A glutamate wedged between a glycine and a cysteine put a negative charge on a short loop, with helices and a strand close by. This was the site on the target, a bacterial DNA-binding transcriptional regulator of the MarR family.

The target sequence: MGKRMILPFNLLILKVFHAQKNRVRPAMAEIGLSPGQPKLLTFLALHGECLQKELAAACDIEPATISKLLNLLEENGLIARSDRAGDRRAVAVDLTEKGRRLYENEIRVRIEKINSDALRDFSEAEQQEFERYLRRMYRNLTGMPLD

The starting nanobody: EVQLVESGGGLVQAGGSLRLFCAASGFGSYLGRVAWLRQAPGKRREWVADIRRDGSANYADSVKDRFTISRDNAKNTVSLQMNSLKPEDTAIYFCARVKSGAPSGDLGNDEYLDYWGQGTQVTVSS

In silico complex, binder last:
């Protein structure tokens, strides 16, 4: 009988994260979204409009990269910016109605299906406990609760 | 845990001024666009003004040049300075967060608003 190796906790997290990412990436490509775009649209949908510099920081995106991503999203009518004069990093960024519909009808739906697949054979009680453990781990690592 | 609380309402004579405050908690650094709305007795709720995260503001025609909306992002507060008040400004005033993707202009439709405050009464006597 072969010996089973117990994965270190950090590798377990990494494996699960990559498995989820490998399901999400092609699902976003189906609706014409490139890397970086779904993250920006999702953040705006969940957290509301924010300054461009706040969005870049929250999504861990470099200033030049976020400017290019936002220009493309704006060109495609998915986001809008409130002021184009002066320092563009200080302007508000928000979804358009088209961007909100894309999130609600396409992005969120696909993510929820992937999440449902990932939680297959979890009981309701197991899902609740799993979420509670993940939130606790997040607080231990950051000092901040997840809402 | 997420809350908006209005204050500063009261009774004032026509031509007077009041300053309303909206204090936010539970939003962290991400309190976005905030609107002031009002509802007079027997009338539909109407949009008064809103302010974006960067401080840019929009106003209903009925209050333009009399009302000024402003925000302090460090304190998560929004205020509404109301000058040259008229009896028709009498209403309960509410602040609310504007959902992502809401249209510019008239925000009287509750579809685009969340995290409502309880409201503060403004009464303008003639």
């Amino acid at each position: 009988m072969g010996k089973r190796m117990i994965l270190p906790f950090n590798l377990l997290i990494l494996k699960v994260f990559h498995a989820q990412k490998n399901r999400v990436r092609p699902a976003m490509a189906e609706i014409g979204l490139s890397p970086g775009q779904p993250k920006l649209l999702t953040f705006l949908a969940l957290h509301g409009e924010c300054l461009q510099k706040e969005l870049a920081a929250a999504c861990d995106i470099e200033p030049a990269t976020i400017s290019k991503l936002l220009n493309l999203l704006e060109e495609n009518g998915l986001i809008a910016r409130s002021d184009r004069a002066g320092d563009r990093r200080a302007v508000a960024v928000d979804l358009t109605e088209k961007g909100r519909r894309l999130y609600e009808n396409e992005i969120r739906v696909r993510i929820e299906k992937i999440n449902s697949d990932a939680l297959r054979d979890f009981s309701e009680a197991e899902q609740q406990e799993f979420e509670r453990y993940l939130r606790r781990m997040y607080r231990n690592l950051t000092g901040m609760p997840l809402d | 845990e997420v809350q908006l609380v209005e204050s500063g309402g009261g009774l004032v004579q026509a031509g007077g001024s009041l300053r309303l405050f909206c204090a936010a908690s539970g939003f962290g650094s991400y309190l976005g666009r905030v609107a002031w709305l009002r509802q007079a007795p027997g009338k539909r709720r109407e949009w008064v003004a809103d302010i974006r995260r960067d401080g840019s503001a929009n106003y209903a025609d009925s209050v333009k040049d009399r009302f000024t909306i402003s925000r302090d992002n460090a304190k998560n507060t929004v205020s509404l300075q109301m000058n040259s008040l008229k009896p028709e400004d009498t209403a309960i005033y509410f602040c609310a967060r504007v959902k992502s993707g809401a249209p510019s202009g008239d925000l009287g439709n509750d579809e685009y608003l969340d995290y409502w405050g309880q409201g503060t009464q403004v009464t303008v006597s003639s």

Every structure and every verdict on binding here came from computer prediction, with nothing measured. Residues are numbered sequentially along each chain, not by an antibody scheme. Each variant was built on the best design so far, the incumbent, and compared with it. The starting nanobody could not be placed on the target with confidence.

A57T + K99F was predicted to be harmful. It added a hydroxyl in CDR2 and traded a positive charge for an aromatic ring in CDR3. Neither design had a reliable pose, so there were no contacts to explain the decline.

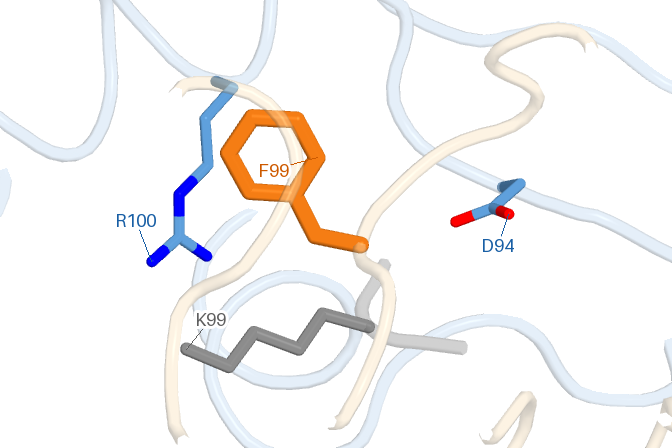
K99F with target Asp94 and Arg100, showing the old side chain in gray, the new one in orange and target residues in blue. The close-ups each come from a single predicted structure, whose polar contacts are dashed; the discussion ignores those that don't recur across predictions.

S100G + P103S, both in CDR3, was predicted to be helpful and became the incumbent. A credible pose emerged, in which the binder's Gly100 backbone hydrogen-bonded to the target's Arg100, while binder Ser103 made no lasting contact. Dropping a side chain and a rigid proline may have let the loop settle, though this variant could not separate the two effects.

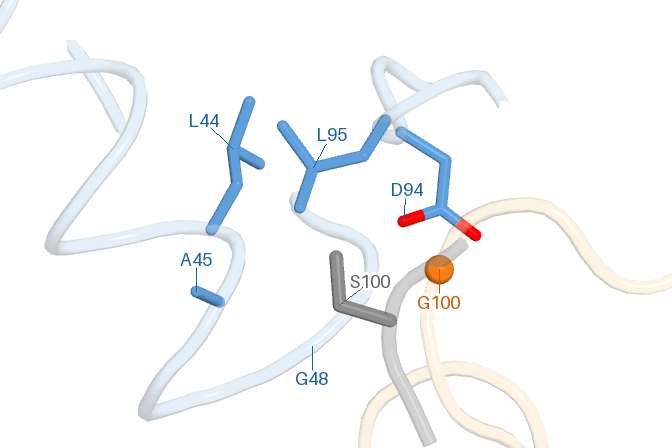
S100G with target Leu44, Ala45, Gly48, Asp94 and Leu95.

For R52H + R53M, in CDR2, the predicted effect was harmful. Binder Arg52 had formed a salt bridge with target Glu49. Binder Arg53 had made a backbone hydrogen bond to that glutamate, lain against target Glu49, Cys50 and Leu51, and paired with target Glu54. The variant's placement was uncertain, plausibly because this acidic patch had lost two positive partners.

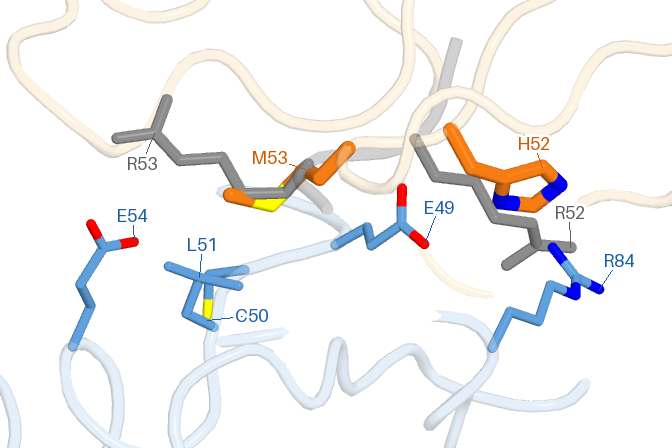
R52H + R53M with target Glu49, Cys50, Leu51, Glu54 and Arg84.

R97L was predicted to be very harmful. At the base of CDR3, binder Arg97 had hydrogen-bonded to the backbone of target Leu46 and rested against target His47. Leucine's side chain cannot donate a hydrogen bond, which may be why no convincing pose remained.

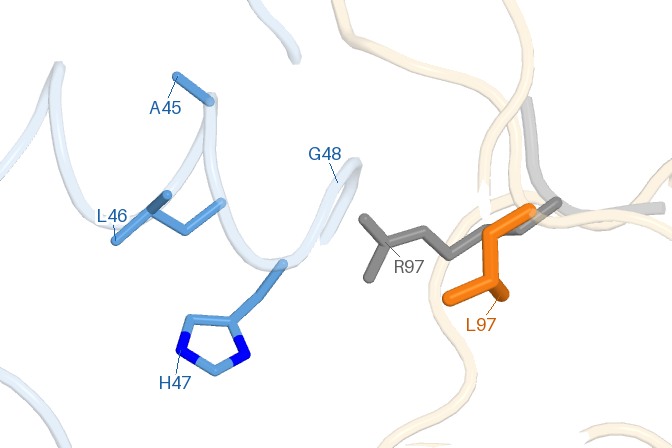
R97L with target Ala45, Leu46, His47 and Gly48.

The CDR3 pair G101N + Y112Q was predicted to be severely harmful. Binder Gly101 had shared a main-chain hydrogen bond with target Leu95, a strand residue, while binder Tyr112 only grazed target Glu97 and Arg100. The pose became unreliable. A new side chain may have crowded the backbone pairing, but the lost tyrosine could also have mattered.

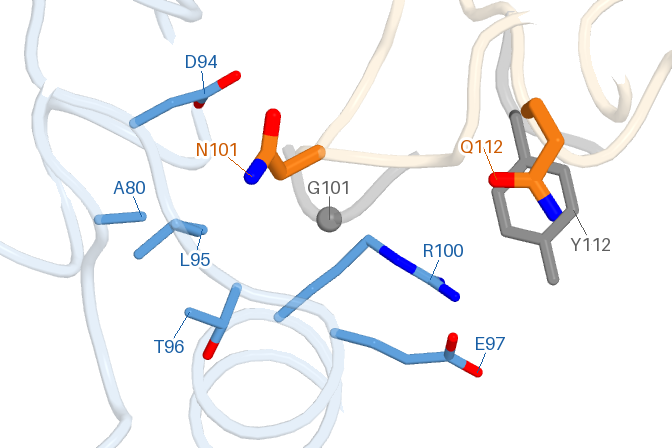
G101N + Y112Q laid onto the earlier pose, with target Asp94, Leu95, Thr96, Glu97 and Arg100.

D54M + G101H came out as very harmful in the prediction. In CDR2, binder Asp54 had leaned on target Arg84 and Ala92, and binder Gly101 had held its bond to target Leu95. The variant had no dependable placement. Losing an acid beside an arginine, adding bulk beside the strand, or both could have been responsible.

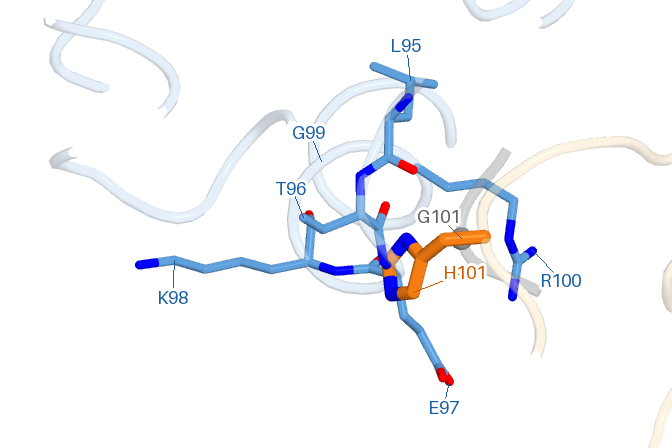
G101H laid onto the earlier pose, with target Leu95 through Arg100.

G32Y + R52H was predicted to be strongly harmful. Binder Gly32, in CDR1, had brushed target His47 and Glu49, so a tyrosine there may have lacked room. Binder Arg52, the salt-bridge partner of target Glu49, went at the same time, and the resulting loss of a clear pose could not be pinned on either mutation.

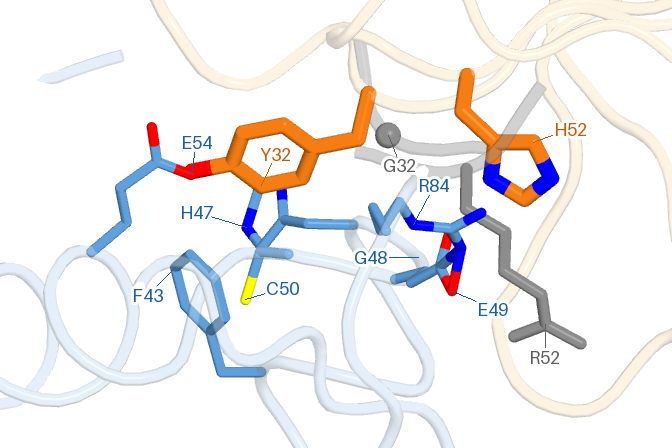
G32Y + R52H with target Phe43, His47, Glu49, Glu54 and Arg84.

With Y30A + G32A, both in CDR1, the predicted effect was very harmful. Binder Tyr30 had lain across target His47, Cys50 and Glu54, with binder Gly32 just reaching the target. The variant could not be positioned reliably, perhaps through lost packing at position 30 or an unwelcome methyl group at position 32.

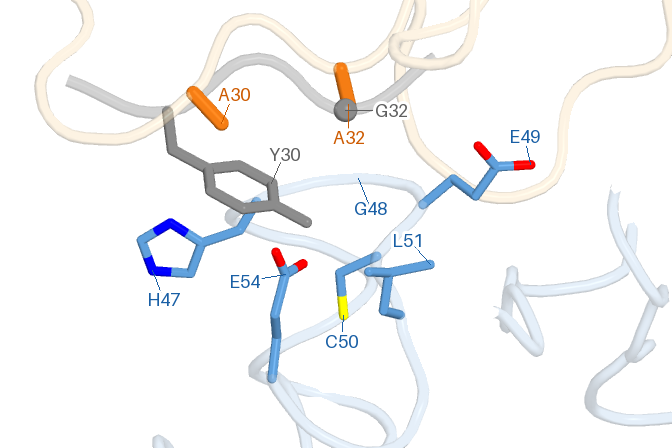
Y30A + G32A with target His47 through Leu51, and Glu54.

D114A, in CDR3, was predicted to be very helpful and was carried forward. Binder Asp114 had made no steady contact, and the alanine only skimmed target Leu46. More changed elsewhere: binder Arg33 gained a backbone hydrogen bond to target Glu49, and binder Arg97 bonded to that glutamate's backbone. In exchange, binder Arg53 lost its salt bridge to target Glu54, binder Arg97 stopped resting on target His47, and binder Glu111 came near the like charge of target Glu104. Removing the acid may have freed the binder's Arg97 to engage the target loop, an indirect benefit.

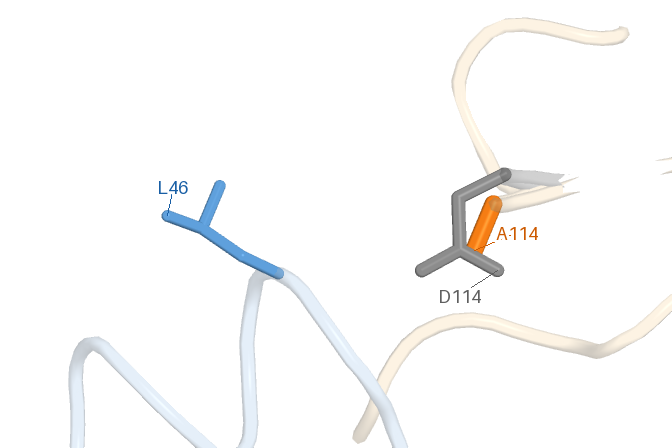
D114A with target Leu46, the old binder laid onto the new pose.

G105D + E111Y, also in CDR3, was predicted to be helpful, giving a new incumbent. Where binder Glu111 had faced another acid, Tyr111 packed against target Glu104 and hydrogen-bonded to it. Binder position 105 had no persistent contact before or after, and a hydrogen bond that binder Ser103 had by then formed with target Glu97 disappeared. Turning repulsion into attraction was a plausible explanation, although neither mutation was tried alone.

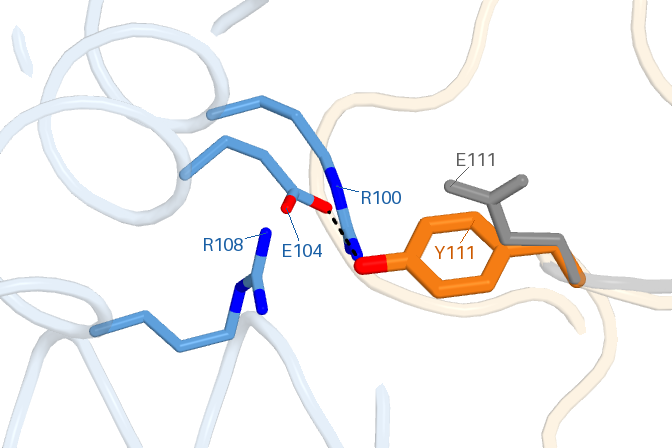
E111Y with target Arg100, Glu104 and Arg108.

K99Q was predicted to be highly harmful. Like the lysine, this CDR3 glutamine sat against target Leu46, and it added a hydrogen bond to target Arg100. Binder Arg52, Gly100 and Gly101 gained polar contacts with target Glu49, Ala45 and Asp94, respectively, while binder Arg53 and Asp54 came away from target Ala92 and Ser82. These contacts did not explain so large a drop, though losing a positive charge at an acid-rich site may have contributed.

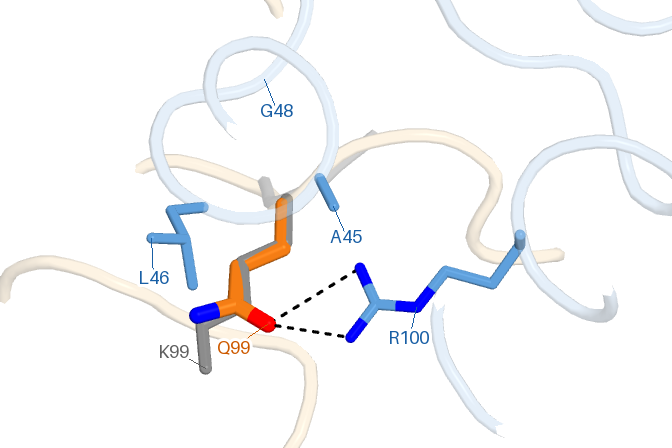
K99Q with target Ala45, Leu46, Gly48 and Arg100.

S29D was predicted to be harmless, leaving things about level, and was not kept. Neither serine nor aspartate at this CDR1 position engaged the target consistently, which probably explains why the extra charge was tolerated.

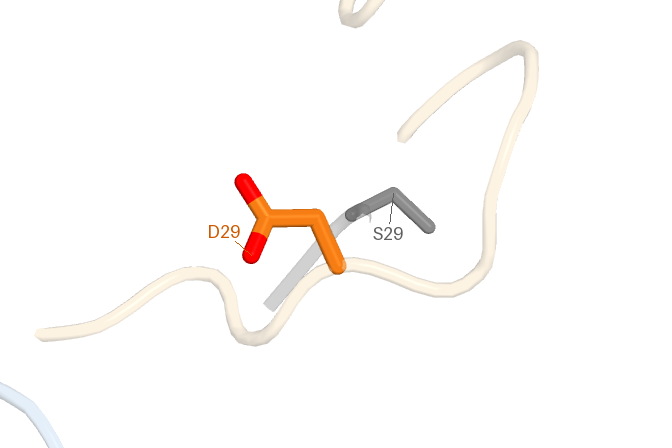
S29D, with no target residue close enough to draw.

The prediction for G100I was that it would be very harmful. In the incumbent, the binder's Gly100 backbone hydrogen-bonded both to the main chain of target Leu44 and to target Arg100. Isoleucine left no trustworthy pose, suggesting that this close approach had little room for a side chain.

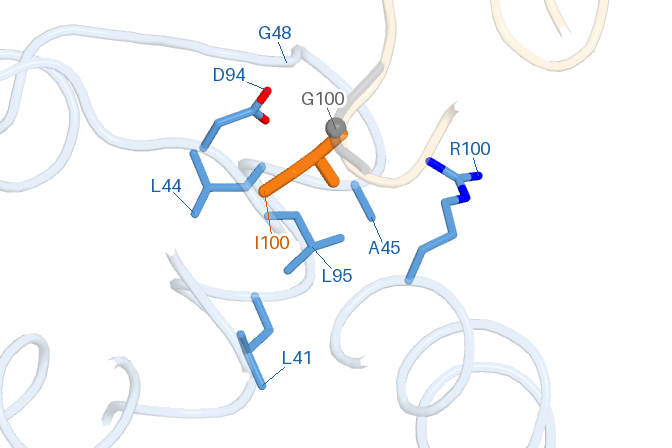
G100I laid onto the earlier pose, with target Leu44, Ala45, Gly48, Leu95 and Arg100.

R33S + A114G was predicted to be severely harmful. Binder Arg33, in CDR1, had made a backbone hydrogen bond to target Glu49, and binder Ala114 had lightly touched target Leu46 and His47. The variant's pose was unresolved. Less positive charge near the glutamate or a floppier CDR3 base could each have played a part.

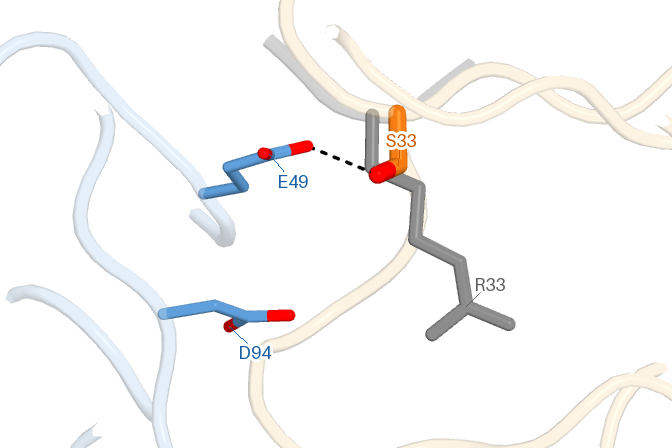
R33S with target Glu49 and Asp94.

Y30I was harmless by prediction, ranking about even, so the incumbent stayed. Binder Tyr30 had covered target Cys50, Leu51 and Glu54, whereas isoleucine scarcely reached that glutamate. New packing of binder Lys99 on target Ala45 and binder Tyr112 on target Arg100 may have compensated. The aromatic ring itself appeared dispensable.

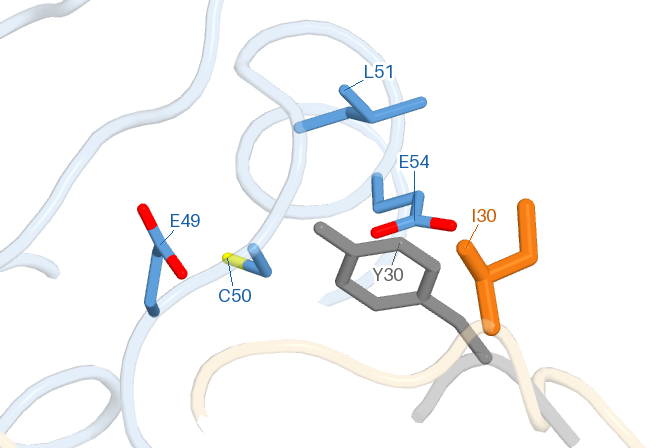
Y30I with target Glu49, Cys50, Leu51 and Glu54.

G100S, a return to the starting residue, was predicted to be very harmful. The pose in which binder Gly100 bonded to target Leu44 and Arg100 gave way to an uncertain one. This isolated half of the earlier S100G + P103S pair: with binder Ser103 still present, even a small side chain was not tolerated, presumably because the loop needed glycine's size or backbone freedom.

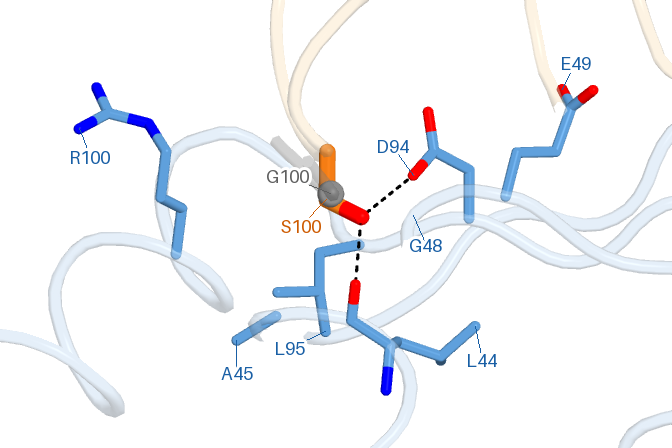
G100S with target Leu44, Ala45, Gly48, Leu95 and Arg100.

G101L was predicted to be strongly harmful. By this stage binder Gly101 only skimmed target Asp94 through Glu97, and Arg100, yet leucine left the nanobody without a settled placement. Together with the asparagine and histidine variants, this suggested that a light contact can still mark a tight space.

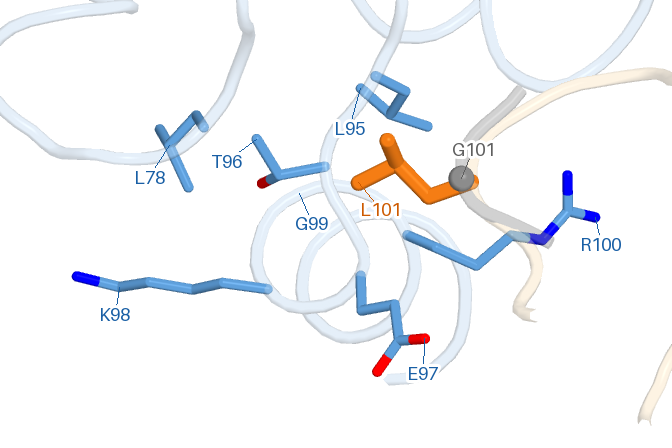
G101L laid onto the earlier pose, with target Leu78 and Leu95 through Arg100.

The best design overall carried S100G + P103S + G105D + E111Y + D114A. It ranked far above the start, with a moderately confident predicted interface.

Its sequence: EVQLVESGGGLVQAGGSLRLFCAASGFGSYLGRVAWLRQAPGKRREWVADIRRDGSANYADSVKDRFTISRDNAKNTVSLQMNSLKPEDTAIYFCARVKGGASSDDLGNDYYLAYWGQGTQVTVSS

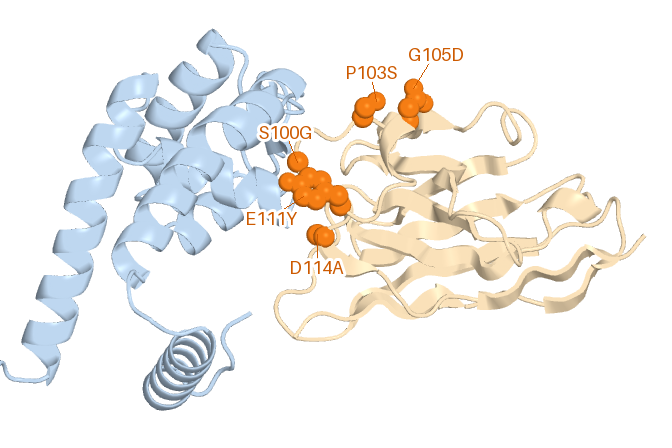
The whole final complex, with the target pale blue, the binder pale orange and side chains that differ from the start as orange spheres.

Against this target, the predictions favored arginines around the target's Glu49 loop. Binder Arg33 and Arg53 made backbone hydrogen bonds to that glutamate, binder Arg97 bonded to the backbones of target His47 and Glu49, and binder Arg52 ended up paired with target Asp94. Of these, only Arg97 was tested alone. In the binder's CDR3, the predictions favored lysine at 99 against target Leu46, glycines at 100 and 101, alanine over aspartate at 114 and, on the evidence of a paired mutation, tyrosine at 111 facing target Glu104. Binder Tyr30 and Asp54 added packing, with isoleucine also acceptable at 30. The changes to avoid, as modelled, were adding side chains to the two glycines, stripping positive charge from the interface, and setting an acid opposite one of the target's own.